# Reworking an Antibody Fv Against a Gamma Carbonic Anhydrase Family Protein

The target was a gamma carbonic anhydrase family protein.

Target sequence: MIYSFEQNSPDTSKMAFIAPSASIIGKVYVGAYTSVWFNATVRGDFSSITIGDYSNIQDNCVIHVSKDLPVTIGSNVSVGHAAIVHSATIGNNCIIGMGSIILDGSSIGDNCIVAAGSVVPPGKTFPAGHMIMGTPAKATRKLTEQEIEHIQKNAHAYYDLAVRSKLEFSPID

Starting binder, heavy chain (HC) then light chain (LC), each numbered sequentially from its first residue: VH: QVQLLQSGAELVRPGSSVKISCKASGYTFTLYYMHWVKQRPGQGLEWIGQIYPYYGLTHYNGNFRDKATLTADKSSSTAYMHLSSLTSEDSAVYFCARFEFVGTSKNYWGQGTLVTVSA VL: DIQMTQSPASLSVSVGETVTITCRASENIRDNLIWYQQKQGKSPQLLVYAADELEDGVPSRFSGSGSGTQYSLKINSLQSEDFGSYYCQHITFPSATFGAGTKLEIK

In silico complex, binder last:
Amino acid sequence: MIYSFEQNSPDTSKMAFIAPSASIIGKVYVGAYTSVWFNATVRGDFSSITIGDYSNIQDNCVIHVSKDLPVTIGSNVSVGHAAIVHSATIGNNCIIGMGSIILDGSSIGDNCIVAAGSVVPPGKTFPAGHMIMGTPAKATRKLTEQEIEHIQKNAHAYYDLAVRSKLEFSPID
Amino acid sequence: QVQLLQSGAELVRPGSSVKISCKASGYTFTLYYMHWVKQRPGQGLEWIGQIYPYYGLTHYNGNFRDKATLTADKSSSTAYMHLSSLTSEDSAVYFCARFEFVGTSKNYWGQGTLVTVSA
Amino acid sequence: DIQMTQSPASLSVSVGETVTITCRASENIRDNLIWYQQKQGKSPQLLVYAADELEDGVPSRFSGSGSGTQYSLKINSLQSEDFGSYYCQHITFPSATFGAGTKLEIK
């Protein structure tokens, strides 16, 4: 379901797929061929949310913002099941592992993997090309070129699935 | 070593078109956006647009939507910018660049291509 | 789109002086700000990223600071090779925005 809030309506016109049970509210921009899956909530009320192209916001994710602290998520980003992204910035070509928590003011550089269940502390910045894991999360090593390519392929696989799902699941309205 | 090598200077007539190339080496071309930037003589940097070579997906600065067309050839790792309906306002140096989007310094610039539009 | 207001437009200073260039964003950009140096006829060269992180090989007399909407580049003890143009940049998907630039000239 797509909602306007305080005269701000989501721009979802270019998306590949929006699951029927997803909620997208307010100041939200979503790029081309991005998908939002079942029971995900993307709520841009206190501030804005921007999501790039070919990204996927998987089942039960929460994307939310604090006042004056927007969310920016790049292209080719896979936000794994039940992850929480709150007032954070995520670069291009990342995997945000399922069940991870990315907190206010944090920054994940391009081509990173945040391991499942990790907690990225407020204000923490990670450079590009790293494996990030733990509670609290730390950069543990650089990714290989093969791992970086795998991130792109994972996002592409979700794009393929989104296209097929749009044909089967397009009950918006 | 990442390198962006642009095609040579162009002298063209008003009303014509030009196509500038940017050959990437030292990295996997399809993993990163390629950006194009205009700089008129003695003036600042102006973003034209970007292309994601894996998909050919483009975004443009609105001022360039009817002026520039970005394409990419994955097999040759080469990005292209086509400029149409040239006027003297299009006389500039044009750069290709690879920018990292978030939290990193990994950016790389081509050497620039001078386009001169002269009657 | 986010607007980047850079000042001053030009400076005329002597070797050994300290210079501060400012860049104001129209919105909170949370330290996602880059500073470039550009020599005439050359491509821009990275000085500072993430508002205050010095690029490898850049002299320590350069420093970046700021947060939110207000950012600065400081050059201590200006050297003759520091003359040229300086630009701030912010990238916000799907676009990039540059400040108008600051021309740093020898007095």

Every structure and every change in binding described here was computed by a structure prediction model, and none was measured in the lab.

## 1. LC R30->N

Tried LC R30->N in CDR-L1; binding to the target dropped sharply, per model. In the starting design, R30 packed on target L69 and P70, and its side chain H-bonded to the backbone of P70 and S87 and to T89. With N30, the model gave no trustworthy placement of the binder. Asparagine is shorter and uncharged, so it probably could not replace this set of contacts. The starting design remained the baseline.

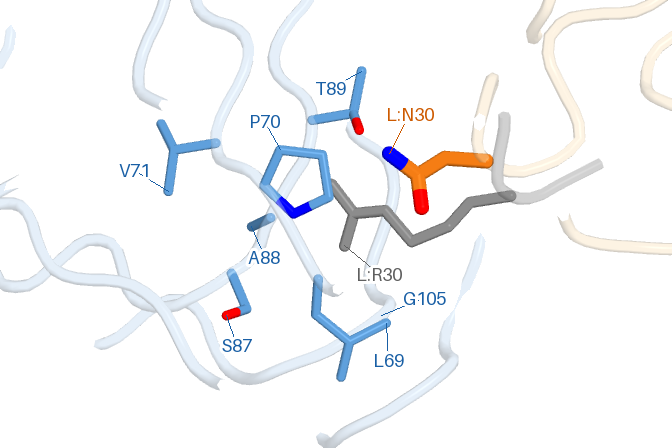
LC R30->N, with the mutant (new side chain orange, old one gray) laid onto the earlier pose near target residues L69, P70, S87 and T89 (blue). In every panel, a dashed line is a polar contact in that particular model; the text follows the consensus of the predictions, so the two can differ.

## 2. LC E55->A

Note on LC E55->A in CDR-L2: predicted binding went up. Neither the glutamate nor the alanine that replaced it made a steady contact with the target, so the contacts don't explain the gain. The substitution removed a negative charge, which may have mattered at longer range, but that is only a guess. This mutant became the baseline.

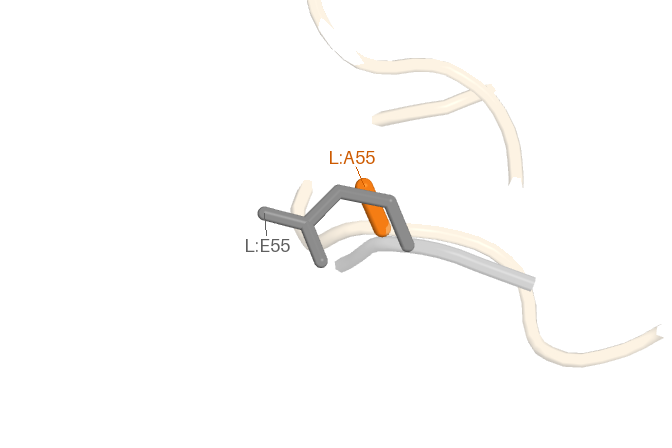
LC E55->A, with no target residue close enough to be drawn.

## 3. LC F93->W

The binder bearing LC F93->W, in CDR-L3, outperformed the baseline in the model. F93 had packed on target G52 and D53. W93 kept both contacts, reached Y29 and T50 as well, and H-bonded to S75. The larger aromatic side chain, which can also H-bond, plausibly suited this stretch of the target better. W93 was carried forward together with A55.

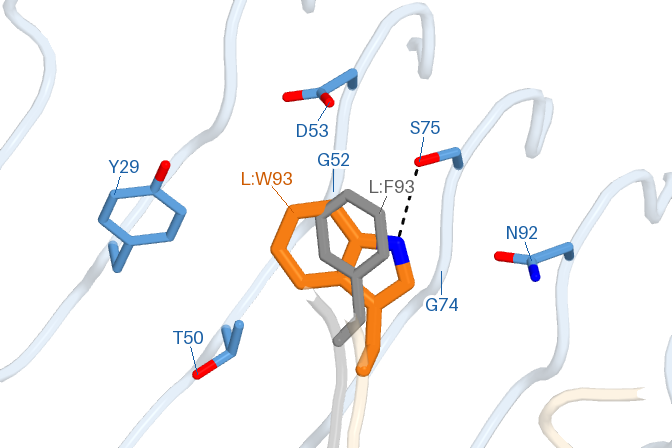
LC F93->W beside target residues Y29, T50, G52, D53 and S75.

## 4. LC R30->N

LC R30->N, when placed in the new baseline, shifted predicted binding to the target unfavorably, and by a large margin. R30 had been H-bonding to the backbone of target P70 and S87 and to T89; N30 held no steady contact. The whole binder also settled into a different pose, so the loss was not purely local. As before, the likeliest reason is that asparagine lacks arginine's length and charge. The baseline was unchanged.

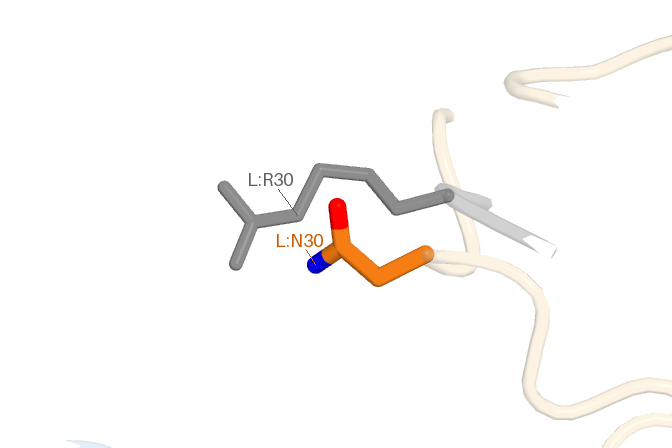
LC R30->N, with the old binder laid onto the new pose; no target residue is close enough to be drawn.

## 5. HC Y32->K with HC G103->K

Here's what HC Y32->K and HC G103->K did together to this binder: they lowered its predicted affinity greatly. Y32, in CDR-H1, had sat at the edge of contact with target N111, E145 and I148. G103, in CDR-H3, had shared a backbone-to-backbone H-bond with A128. The double mutant had no reliable pose. A long, charged side chain in place of glycine may have crowded the interface, but the two substitutions were never separated, so neither can be blamed alone. The baseline stood.

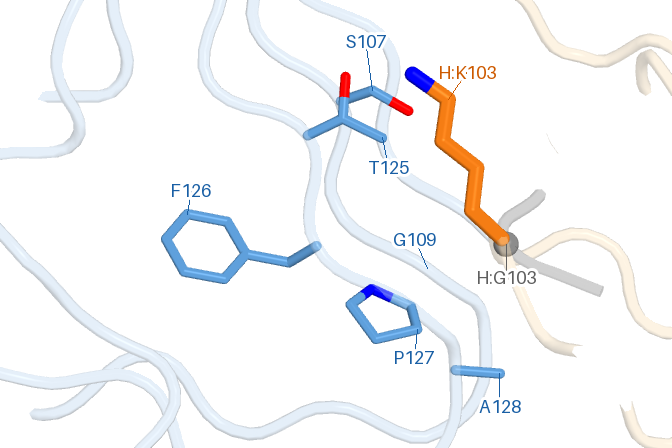
HC G103->K, from the double mutant, laid onto the earlier pose near target residues G109, F126, P127 and A128.

## 6. LC R30->N with LC P94->L

When LC R30->N and LC P94->L were applied together, contact with the target was expected to weaken severely. N30 again lost the arginine's H-bonds, while residue 94, in CDR-L3, touched nothing steadily as either proline or leucine. On the heavy chain, Y55 exchanged its H-bond to target H156 for one to N76, L31 no longer packed on E145, and E100 no longer packed on D110. R30->N alone had already been predicted to cost as much, so this mutant says little about P94->L. The baseline was kept.

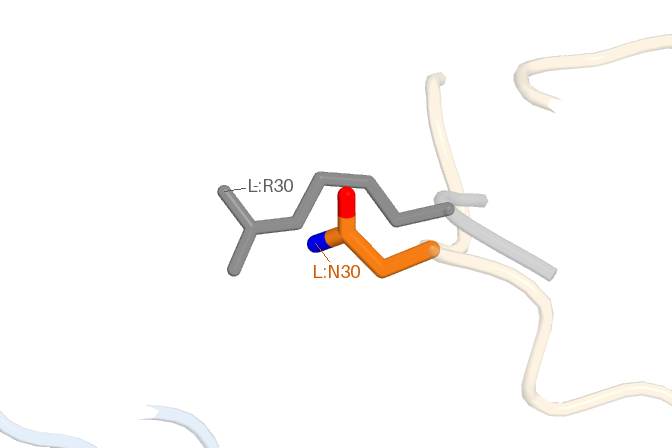
LC R30->N, from the double mutant, with the old binder laid onto the new pose; no target residue is close enough to be drawn.

## 7. LC A96->S

Tried LC A96->S in CDR-L3; binding to the target held steady, per model. Neither alanine nor serine made a steady contact, and a small side chain replaced another small one away from the target, so little change would be expected. The baseline did not move.

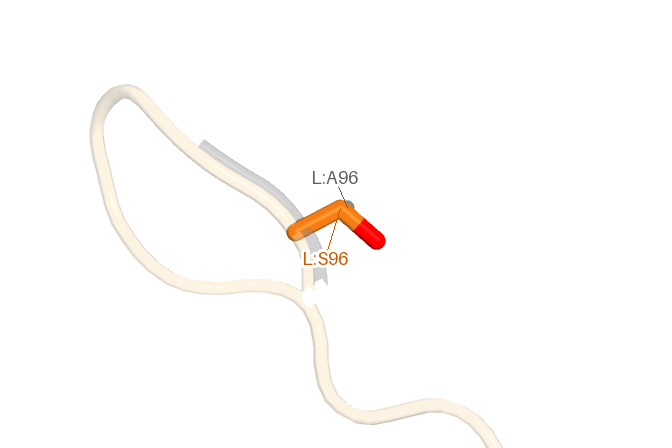
LC A96->S, with no target residue close enough to be drawn.

## 8. LC W93->T

Note on LC W93->T: predicted binding went down, and steeply. W93 had packed on target Y29, T50, G52 and D53 and H-bonded to S75. T93 came only marginally near T72, G74 and N92, and HC F101 lost its packing on G74. Threonine is small and not aromatic, so it probably could not fill the space the tryptophan had covered. W93 stayed in the baseline.

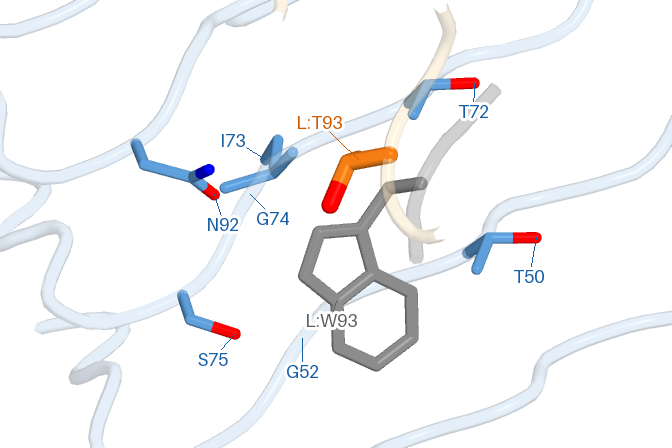
LC W93->T near target residues T50, G52, T72, G74 and N92.

## 9. HC Y54->F

The binder bearing HC Y54->F, in CDR-H2, performed like the baseline in the model. Both side chains packed on target Q152 and H156. Phenylalanine lacks only tyrosine's hydroxyl, which had made no H-bond to the target in the baseline, so its loss was plausibly cheap. HC E100 stopped packing on A128, at no evident cost. The baseline remained as it was.

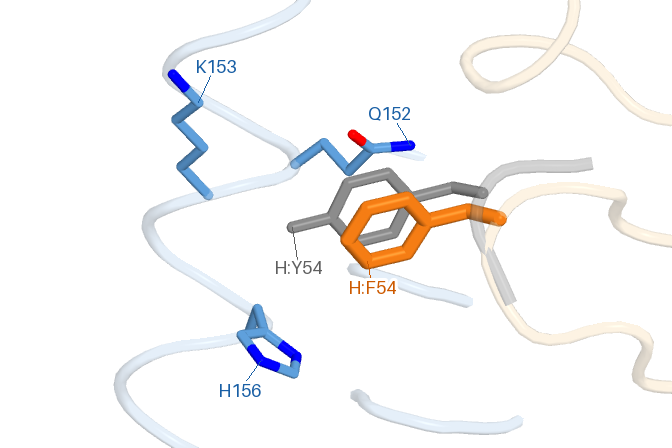
HC Y54->F beside target residues Q152, K153 and H156.

## 10. HC Y52->F with HC Y55->R

HC Y52->F and HC Y55->R, when placed together in the baseline, shifted predicted binding to the target unfavorably. In CDR-H2, F52 kept its packing on target N76 but gave up the H-bond to Q152, packing on that residue instead. R55 looked richer in contacts than Y55: it kept Y54 and H156 and added packing on Y159 and a salt bridge with D160. Meanwhile, in CDR-H1, T28 lost a backbone H-bond to E145, and L31 lost its packing on E145 and I148. Those losses may have outweighed the new salt bridge, though the pair leaves each substitution's share unknown. The baseline was retained.

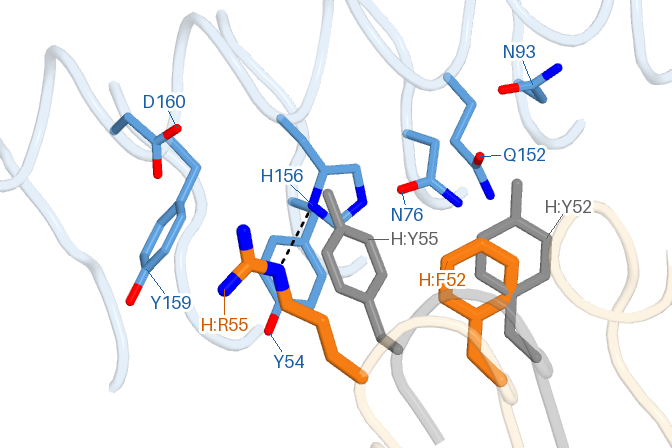
HC Y52->F and HC Y55->R near target residues Y54, N76, Q152, H156, Y159 and D160.

## 11. HC Y54->K

Here's what HC Y54->K did to this binder: it kept predicted affinity about the same. K54 still packed on target Q152 but no longer on H156, while LC R30 gained packing on G105. Since phenylalanine had also been tolerated here, the position seems to place few demands on its side chain. The baseline carried on without this substitution.

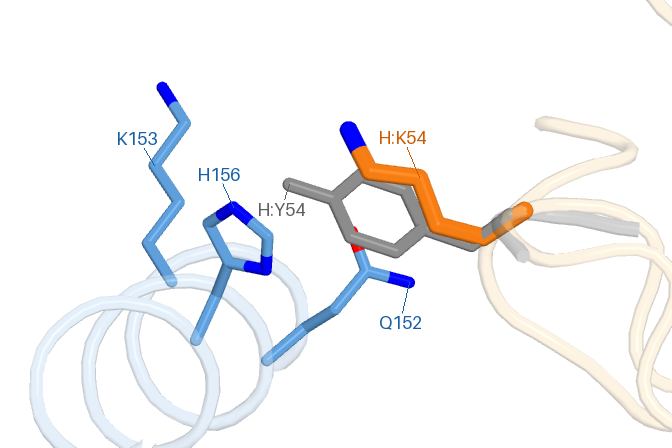
HC Y54->K beside target residues Q152, K153 and H156.

## 12. LC R30->S

When LC R30->S was applied, contact with the target was expected to weaken drastically. The arginine's H-bonds to the backbone of target P70 and S87, and to T89, had no dependable replacement, because the model could not place the mutant with confidence. Serine is polar but small and uncharged, and probably fell short for the same reason as asparagine. R30 stayed.

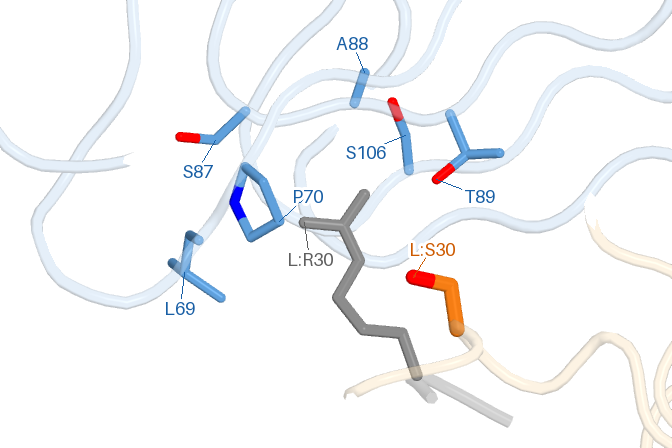
LC R30->S, laid onto the earlier pose near target residues P70, S87 and T89.

## 13. HC Y32->F

Tried HC Y32->F in CDR-H1; binding to the target dropped, per model. Y32 had only grazed target N111, E145 and I148, and F32 grazed N111 alone. The change removed just a hydroxyl, which suggests that this polar group was useful, but such faint contacts don't fully explain the drop. HC E100 also lost its packing on A128, though the same loss had accompanied Y54->F without harm. The baseline kept Y32.

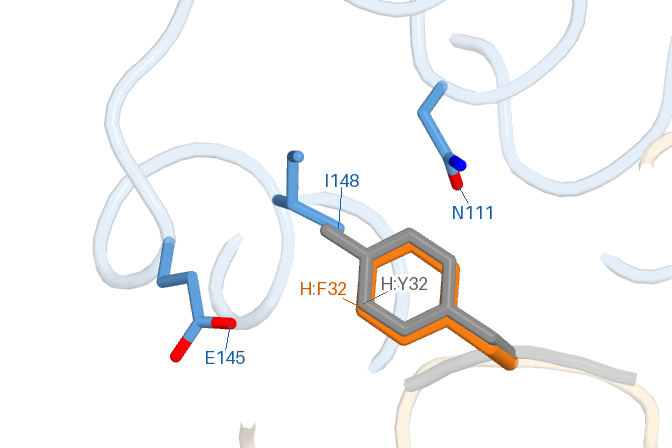
HC Y32->F near target residues N111, E145 and I148.

## 14. HC F101->G

Note on HC F101->G: predicted binding went down by a wide margin. In CDR-H3, F101 had packed on target T72, G74, G91 and N92, with its backbone H-bonded to D110. The glycine mutant had no credible pose. Glycine has no side chain to pack, so the loss of the aromatic ring is a reasonable explanation. F101 remained in the baseline.

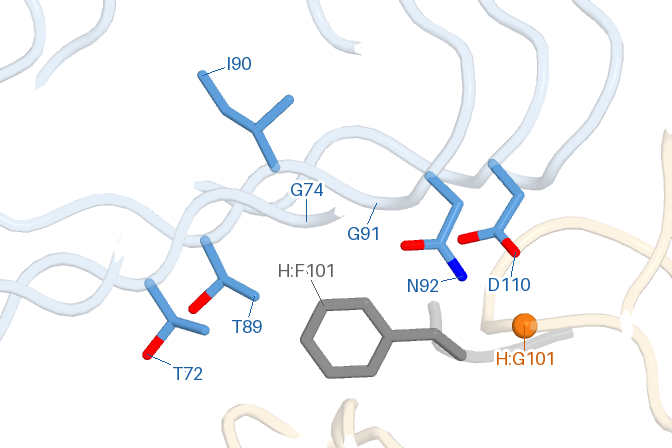
HC F101->G, laid onto the earlier pose near target residues T72, G74, G91, N92 and D110.

## 15. HC Y33->W

The binder bearing HC Y33->W, in CDR-H1, underperformed the baseline badly in the model. Y33 had H-bonded to target S75 and packed on N92. W33 made no steady contact, and the binder took up a different pose. Tryptophan is bulkier than tyrosine and may not have fitted in the same space. The baseline kept Y33.

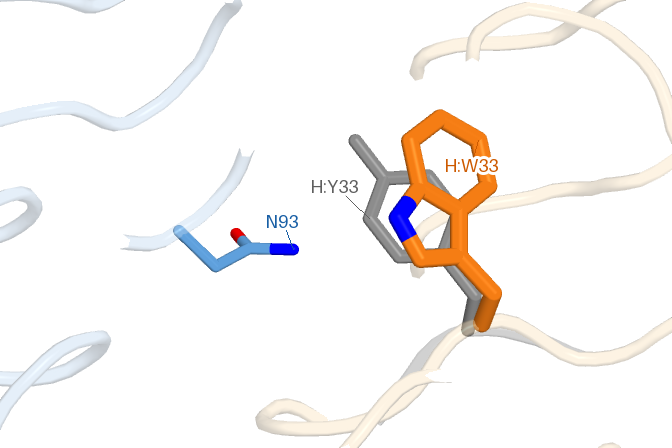
HC Y33->W, with the old binder laid onto the new pose, near target residue N93.

## 16. HC E100->L

HC E100->L, when placed in the baseline, shifted predicted binding to the target very unfavorably. E100, in CDR-H3, had packed on target D110 and A128; L100 came with no pose that could be trusted. Leucine lacks glutamate's charge, which may have mattered, but packing beside an acidic residue does not itself show why glutamate was needed. The baseline was left alone.

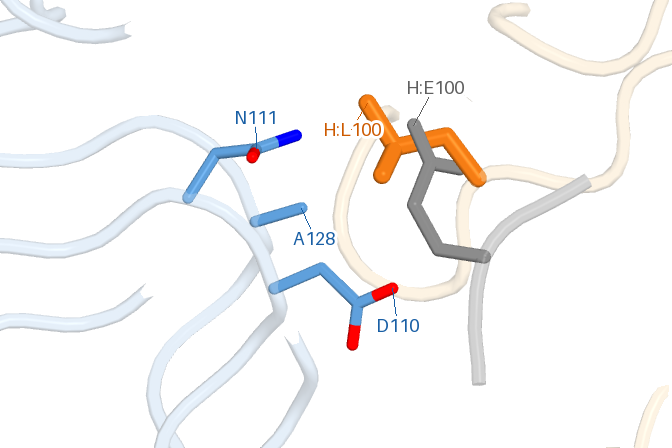
HC E100->L, laid onto the earlier pose near target residues D110, N111 and A128.

## 17. HC L57->M with LC P94->R

Here's what HC L57->M and LC P94->R did together to this binder: they raised its predicted affinity. In CDR-H2, L57 had packed on target D53 and Y54; M57 packed on Y33 and Y54. In CDR-L3, P94 had made no steady contact, whereas R94 both packed on and H-bonded to Y29. Some contacts disappeared: HC Y33 with N92, HC E100 with A128, and the LC W93 H-bond to S75. Arginine's long, polar side chain may have helped by reaching Y29, but the credit belongs to the pair. This mutant became the baseline.

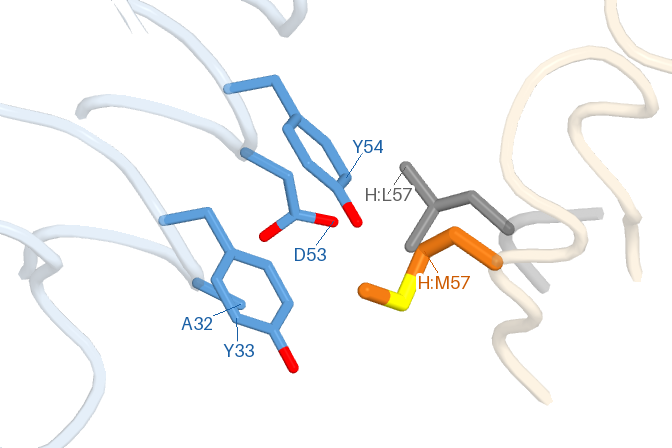
HC L57->M near target residues A32, Y33, D53 and Y54.

## The best design

That last mutant was the overall best, predicted to bind far better than the starting design. It carried HC L57->M, LC E55->A, LC F93->W and LC P94->R.

Final binder, HC then LC: VH: QVQLLQSGAELVRPGSSVKISCKASGYTFTLYYMHWVKQRPGQGLEWIGQIYPYYGMTHYNGNFRDKATLTADKSSSTAYMHLSSLTSEDSAVYFCARFEFVGTSKNYWGQGTLVTVSA VL: DIQMTQSPASLSVSVGETVTITCRASENIRDNLIWYQQKQGKSPQLLVYAADELADGVPSRFSGSGSGTQYSLKINSLQSEDFGSYYCQHITWRSATFGAGTKLEIK

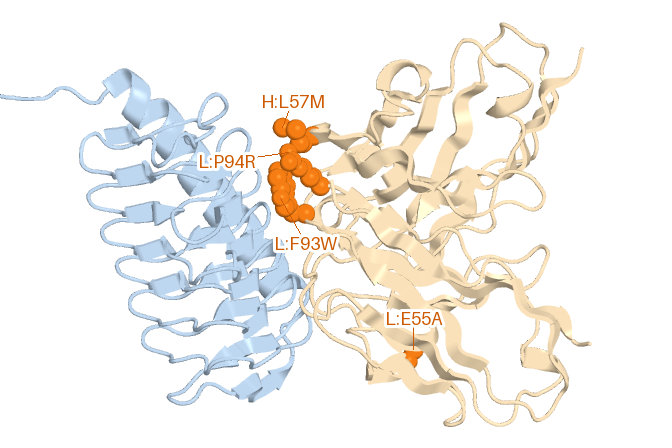
The whole final complex, with the target pale blue, the binder pale orange and the substituted side chains shown as orange spheres.

## What this target wants from a binder

The predictions favored a long, charged arginine at LC 30, where it H-bonded to the backbone of target P70 and S87; asparagine and serine both failed there. At LC 93 they favored a large aromatic: tryptophan over phenylalanine, with threonine far behind. HC F101 appeared to need its side chain against T72, G74, G91 and N92, though only glycine was tested in its place.

Tyrosine was preferred at HC 33, beside S75, and at HC 32, where even phenylalanine cost something. Glutamate was preferred over leucine at HC 100, for reasons the contacts leave open. HC 54 accepted tyrosine, phenylalanine or lysine, and LC 96 accepted alanine or serine. At LC 55, alanine beat glutamate without touching the target.

Lessons from paired substitutions are weaker. Methionine at HC 57 with arginine at LC 94 looked favorable. Lysines at HC 32 and 103 together, or phenylalanine at HC 52 with arginine at HC 55, are best avoided. That last pair also shows that a new salt bridge does not guarantee a better prediction when contacts elsewhere are lost.